# Antibody Fv variants against a DUF465 domain-containing protein

The target was a DUF465 domain-containing protein from Gammaproteobacteria: MSTAAAALNINPLFLRHDLMIELGRLDMVIEDARSRQQTPQNELVVQLETRRARINEALSRLPA

The starting Fv, numbered sequentially along each chain, was: VH: EVQLVQSGAEVKKPGSSVKVSCKASGYTLKNYYTSWVRQAPGQGLEWMGVILPLIRVINYAQKFQGRVTITADESTSTAYMELSSLRSEDTAVYYCARARYALSLDFAYWGQGTLVTVSS VL: NFMLTQPHSVSESPGKTVTISCTRSSGSIGSDSVQWYQQRPGSAPTTVIYEDNKRPSGVPDRFSGSIDSSSNSASLTISGLKTEDEADYYCQSADSHKQVVVFGGGTKLTVL

In silico complex, binder last:
Amino acid sequence: MSTAAAALNINPLFLRHDLMIELGRLDMVIEDARSRQQTPQNELVVQLETRRARINEALSRLPA
Amino acid sequence: EVQLVQSGAEVKKPGSSVKVSCKASGYTLKNYYTSWVRQAPGQGLEWMGVILPLIRVINYAQKFQGRVTITADESTSTAYMELSSLRSEDTAVYYCARARYALSLDFAYWGQGTLVTVSS
Amino acid sequence: NFMLTQPHSVSESPGKTVTISCTRSSGSIGSDSVQWYQQRPGSAPTTVIYEDNKRPSGVPDRFSGSIDSSSNSASLTISGLKTEDEADYYCQSADSHKQVVVFGGGTKLTVL
Repeated sequence: MSTAAAALNINPLFLRHDLMIELGRLDMVIEDARSRQQTPQNELVVQLETRRARINEALSRLPA
Repeated sequence: EVQLVQSGAEVKKPGSSVKVSCKASGYTLKNYYTSWVRQAPGQGLEWMGVILPLIRVINYAQKFQGRVTITADESTSTAYMELSSLRSEDTAVYYCARARYALSLDFAYWGQGTLVTVSS
Repeated sequence: NFMLTQPHSVSESPGKTVTISCTRSSGSIGSDSVQWYQQRPGSAPTTVIYEDNKRPSGVPDRFSGSIDSSSNSASLTISGLKTEDEADYYCQSADSHKQVVVFGGGTKLTVL
């Protein structure tokens, strides 16, 4: 038997909300890192931007 | 209701591997961080690693890098932790745990624990 | 990576108040949320505080959490101590952008 019944308890609105909240936090952290760029933090900024891209990808797959 | 049910206790010899399962119900496994945490007898909690398939995150504590593999099978709603090259110091109770929210790194729901005993 | 340091043990009498500290070694304690877990022998941990100072449903309001930026620490305070509060307590935080979790070493609370 599949776990499809368990999946029915996940409301896409709650997931979308959680993703949007994290996206906002992440945008702020990235902006702060860029504005304080006295030394290149290339690896950190790349990691943060990759996470942002993956969150946006997950958002794009949620139902409208 | 959210539940995490783990596989049963195991007795292993040094040098072997163990794979512990964590069956999730009441939610979609891929949408939440699932962590593995162990506790040796009389010791504290030790985080081993985490998986979040939704955004393709797998990360391991440095201590276990190279020996631990964490996976998730969405079709069976089951997460797995495999620890290789077992030593006596790996004797512990192993827990899986789920975050409270998508993308939070906390432990709101815990499995019952799996005792893994490594002895010669 | 950072460490979270807790006292190894604390003790206090029933009815009194105890505070368990959790000090972060590098970076700000305020960078990510702090959780507190209670663990009784033979059981999985359970959450008593999440997001620094919030209680899950069913946790009595005599449990409280706080953050002190000046000492770079979090605290769990348990007032009106009861014998059933005797347990191990762990603080936990994370770096959510690096997906790294850190536990404190744990504190054994004895209620005398």

Every structure and every change in binding described here came from prediction, and none was measured.

1. With heavy L103I, predicted binding to the target got worse, and the starting design was kept. In CDR-H3, heavy L103 had rested against target L19, E22 and I55, whereas the variant could not be placed reliably. Isoleucine is as large as leucine and similarly hydrophobic but branches closer to the backbone, so this site was probably sensitive to shape.

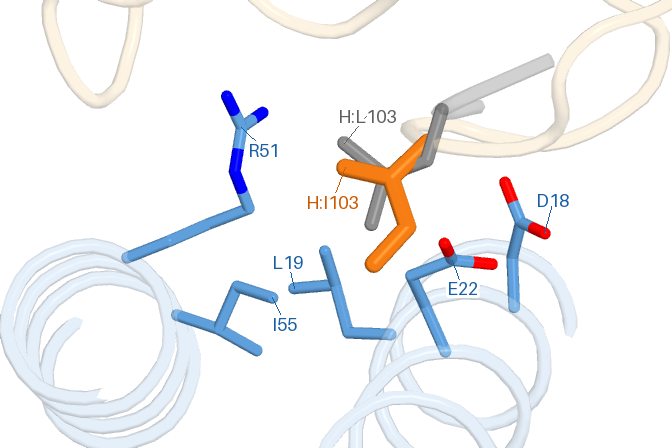
Heavy L103I, with the old side chain in gray, the new one in orange, and target D18, L19, E22, R51 and I55 in blue. Only one of the repeated predictions is pictured each time, with dashes for its possible hydrogen bonds; some don't hold up in repeat predictions, and the text doesn't count them.

2. The binder bearing heavy Y27E and Y33F was predicted to underperform the starting design and was set aside. In CDR-H1, heavy Y27 had made no consistent target contact, while heavy Y33 had hydrogen-bonded to target R51. Phenylalanine lacks the hydroxyl for such a bond, but with paired edits and no dependable model of the complex, neither could be singled out.

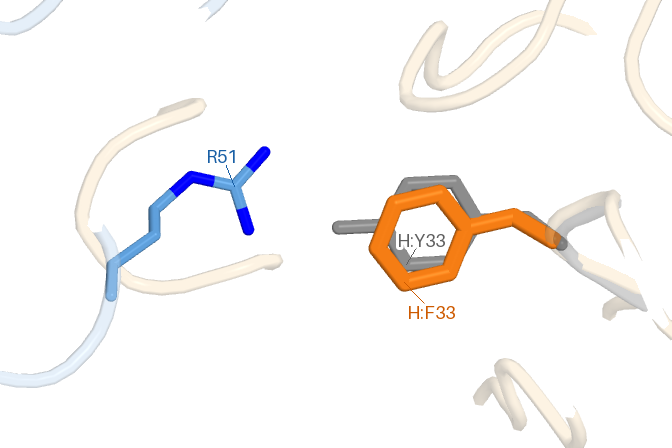
Heavy Y33F near target R51, with the variant laid onto the earlier design's pose.

3. Once heavy I55Q was introduced, the Fv became a weaker binder in the prediction, so isoleucine stayed. This CDR-H2 residue had lain against target R54 and I55. The variant's position remained uncertain, but a polar amide was plausibly a poor substitute against the target's isoleucine and the aliphatic stem of its arginine.

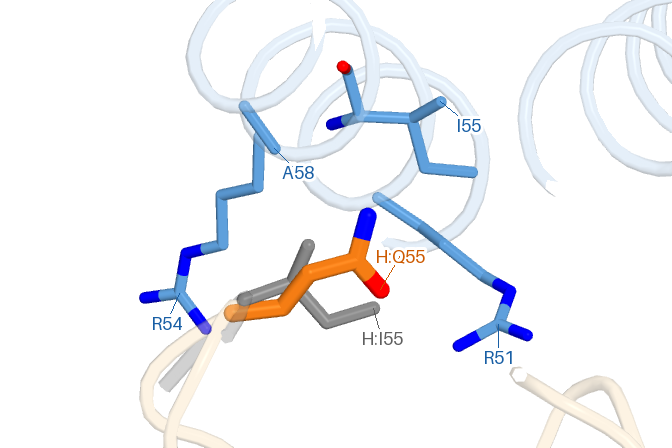
Heavy I55Q laid onto the earlier design's pose, beside target R51, R54, I55 and A58.

4. The modeled complex suggested that light H97I greatly tightened binding, and this variant became the best design so far. In CDR-L3, the histidine had contacted target L26 and L48. The isoleucine met target V29 and L48 and formed a backbone hydrogen bond with target R51. Nearby, light S96 gained a hydrogen bond to target R25 and a backbone one to R51, and light Q99 settled against R51, although heavy Y33 lost its bond to that arginine. An aliphatic side chain apparently suited this hydrophobic patch and helped seat the whole loop.

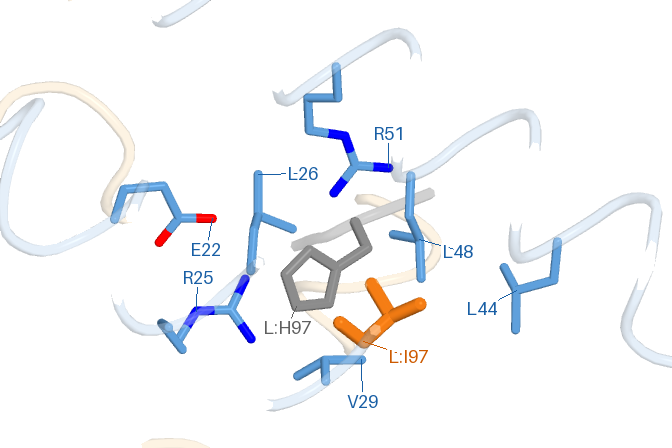
Light H97I among target R25, L26, V29, L44, L48 and R51.

5. When it came to heavy L54F with R56K, predicted binding got far worse, and both edits were dropped. Heavy L54 had contacted target L19 and A58. Heavy R56 had formed a salt bridge with target E57 and, despite their like charges, had lain against target R54 with a backbone hydrogen bond. No reliable arrangement emerged for the variant. The ring may have crowded CDR-H2, or lysine may have failed to reproduce arginine's geometry.

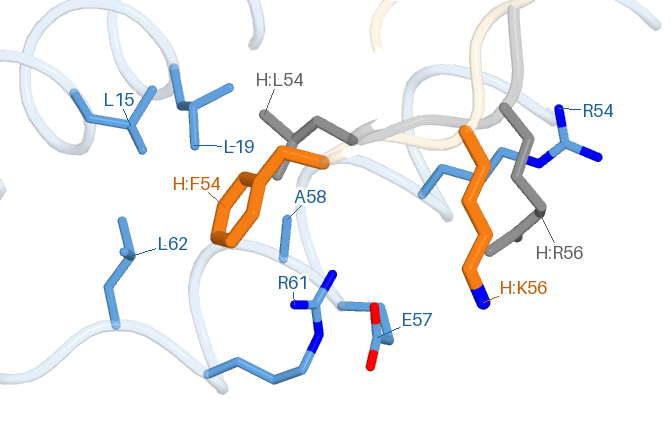
Heavy L54F and R56K with target L19, R54, E57, A58 and R61.

6. The binder bearing light Q99R fell far short of the best design so far in predicted binding and was discarded. The glutamine had leaned on target R51, and the new complex could not be modeled with confidence. Repulsion between the introduced arginine and that of the target was a likely cause.

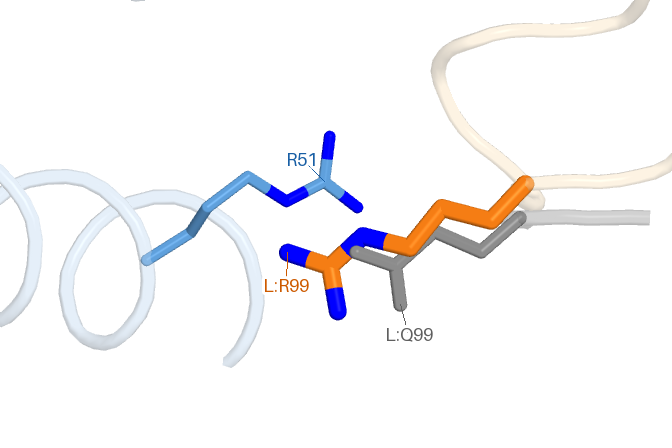
Light Q99R beside target R51.

7. Once heavy L54F and light S96K were introduced, the Fv was predicted to be a much weaker binder, and neither was kept. Heavy L54 had contacted target L19 and A58, while light S96 had hydrogen-bonded to target R25 and R51. The new contacts could not be established. A lysine between arginines could well have been repelled, but heavy L54F had also featured in the large loss of variant 5, so either edit might have been responsible.

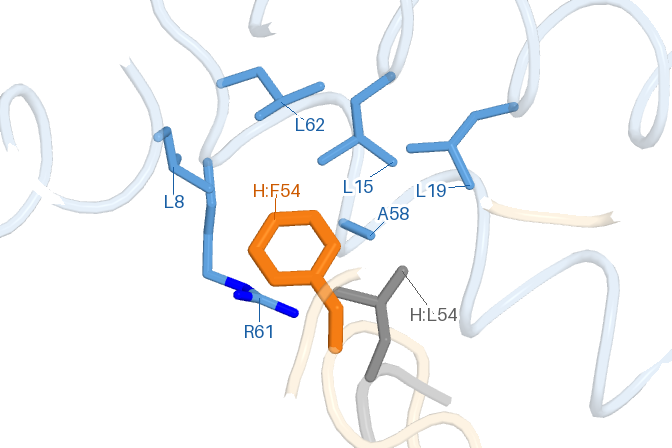
Heavy L54F with target L8, L15, L19, A58, R61 and L62.

8. The modeled complex suggested that heavy Y101R with L103F tightened binding, and both were carried forward. Heavy Y101 had only grazed target D18, whereas the arginine formed a salt bridge with it. Heavy F103 kept the leucine's contacts with target L19 and E22 and also reached D18 and I55, while heavy L54 lost touch with target L19. Charge pairing and a broader nonpolar surface could each have helped, but neither edit was tested alone.

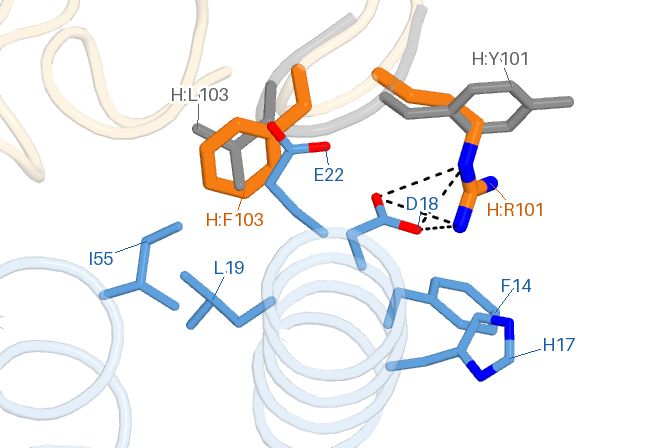
Heavy Y101R and L103F with target F14, H17, D18, L19, E22 and I55.

9. With heavy N31V, predicted binding stayed about where it was, and asparagine was retained. The asparagine had made only glancing contact with target L15, while valine lay against target I10 and L15. This added hydrophobic contact in CDR-H1 brought no evident benefit, which the contacts alone did not explain.

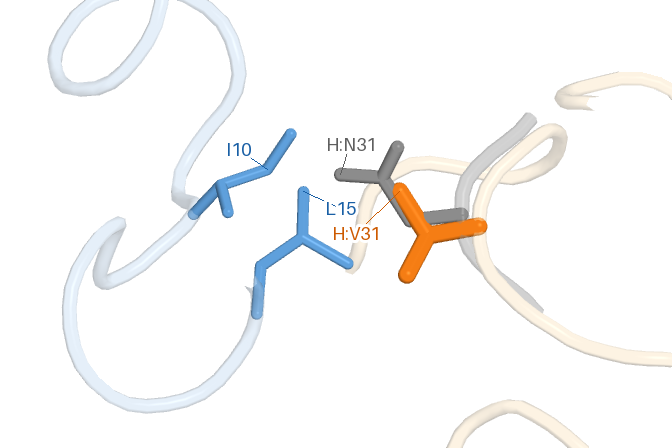
Heavy N31V beside target I10 and L15.

10. The binder bearing light Q99L was predicted to outperform the best design so far and took its place. Leucine gave up the hydrogen bond that glutamine by then made to target R51 but stayed against that residue. Heavy V57 also came into contact with target R51, and light S96 gained a backbone hydrogen bond to target R25. Nonpolar packing around target R51 thus seemed worth more than the amide's bond.

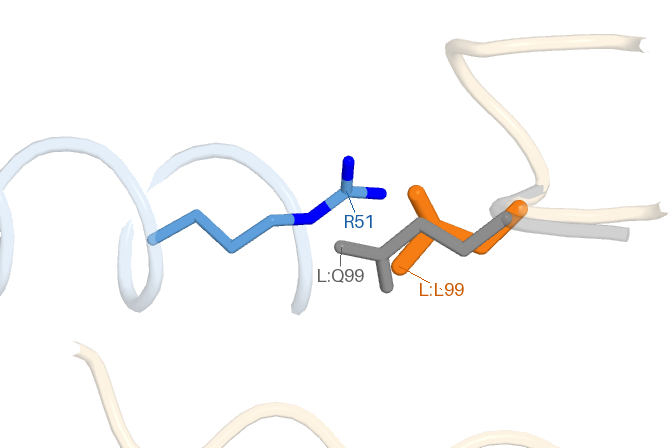
Light Q99L beside target R51.

11. Once heavy A102N was introduced, the Fv was predicted to bind neither more tightly nor more weakly, so alanine remained. The alanine had touched target D18 and formed a backbone hydrogen bond with it. Asparagine contacted target L15 and D18 but lacked that bond, and the gain and loss may have cancelled.

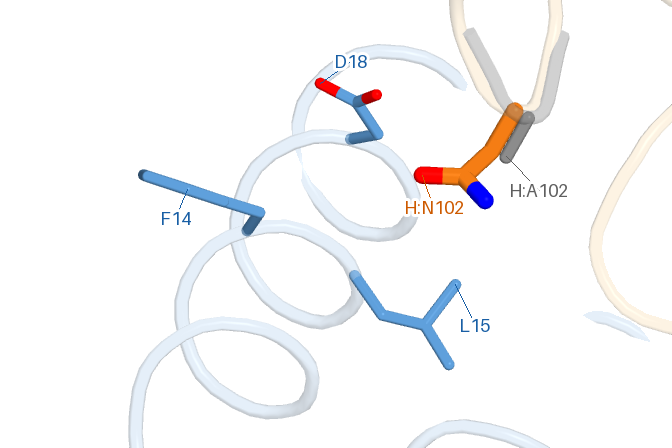
Heavy A102N with target F14, L15 and D18.

12. Modeling suggested that heavy I55Y with A102R greatly loosened binding, and the pair was rejected. Heavy I55 had sat against target R54 and I55, and heavy A102 against target D18, with backbone hydrogen bonds to R54 and D18 respectively. The variant had no trustworthy placement. Both edits added bulk where the backbones of the loops approached the target, so crowding at either site was plausible.

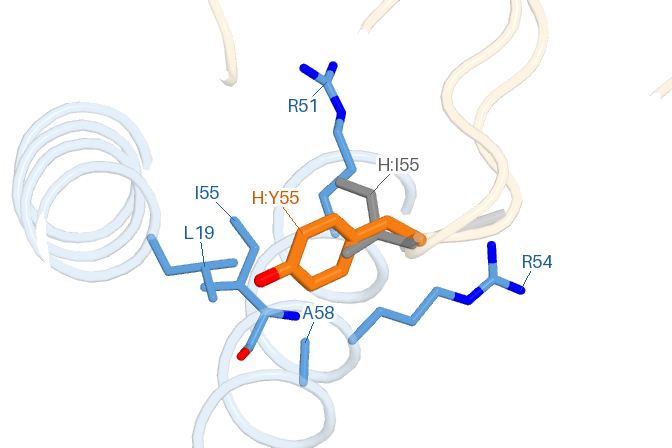
Heavy I55Y laid onto the earlier design's pose, among target L19, R51, R54, I55 and A58.

13. When it came to light L99H, predicted binding got worse, and leucine was kept. Histidine still contacted target R51, but heavy V57 no longer did, and light S96 lost its hydrogen bonding to target R25. The rigid, more polar ring apparently supported the neighboring contacts less well than leucine had.

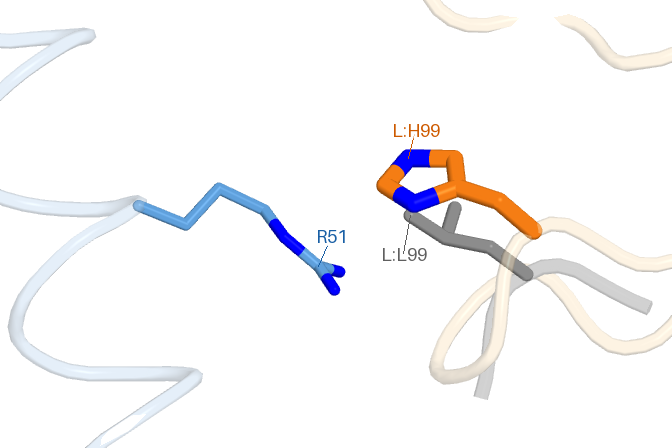
Light L99H beside target R51.

14. The binder bearing light K98Q was predicted to perform like the best design so far and was not adopted. Lysine and glutamine alike merely brushed target L44, consistent with a peripheral position. Backbone hydrogen bonds from heavy A102 to target D18 and from light S96 to target R25 disappeared without evident cost.

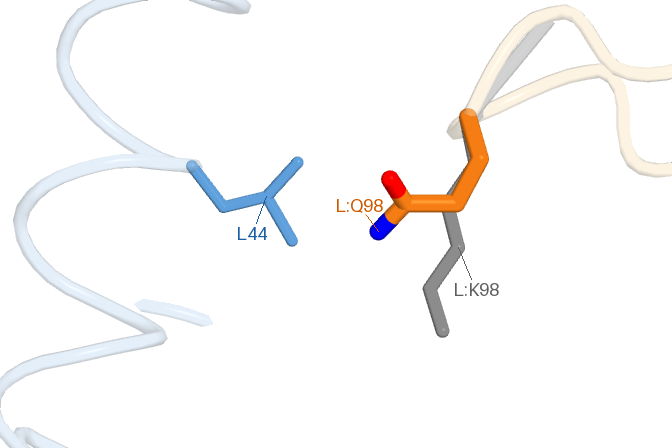
Light K98Q beside target L44.

15. Once heavy L54K was introduced, the Fv became a far weaker binder in the prediction, and leucine stayed. Lysine preserved the contact with target A58, while light S96 lost its backbone hydrogen bond to target R25. That bond had also vanished harmlessly in variant 14, so the contacts explained little. The penalty may have come from placing a charge in largely nonpolar surroundings.

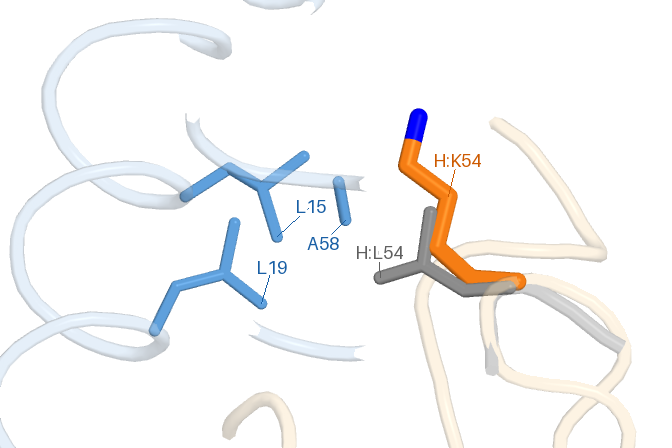
Heavy L54K with target L15, L19 and A58.

The best design overall was variant 10, which carried heavy Y101R and L103F with light H97I and Q99L. It was predicted to bind far better than the starting design, and its interface was modeled with moderate confidence.

Its sequence was: VH: EVQLVQSGAEVKKPGSSVKVSCKASGYTLKNYYTSWVRQAPGQGLEWMGVILPLIRVINYAQKFQGRVTITADESTSTAYMELSSLRSEDTAVYYCARARRAFSLDFAYWGQGTLVTVSS VL: NFMLTQPHSVSESPGKTVTISCTRSSGSIGSDSVQWYQQRPGSAPTTVIYEDNKRPSGVPDRFSGSIDSSSNSASLTISGLKTEDEADYYCQSADSIKLVVVFGGGTKLTVL

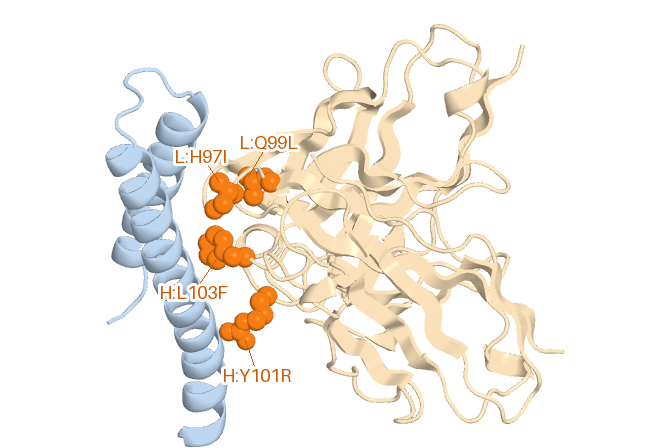
The final complex, with the target in pale blue, the binder in pale orange, and the side chains that differ from the start as orange spheres.

Against this helical target surface, the predictions favored aliphatic side chains in CDR-L3: isoleucine at light 97 against target V29, L44 and L48, and leucine at light 99 against target R51, with the small, polar light S96 bonding to target R25 and R51. In CDR-H3 they favored, as a pair, arginine at heavy 101 opposite target D18 and phenylalanine at heavy 103 over target L19, E22 and I55. In CDR-H2 they favored keeping the aliphatic heavy L54 and I55, along with heavy R56 opposite target E57. Heavy 31, heavy 102 and light 98 tolerated modest edits without gain.

The predictions disfavored positive charge at heavy 54 or light 99, histidine at light 99, a polar amide at heavy 55 and isoleucine at heavy 103. Aromatic rings at heavy 54 or 55, lysine at heavy 56 or light 96, and arginine at heavy 102 were also suspect, though each appeared only alongside another edit.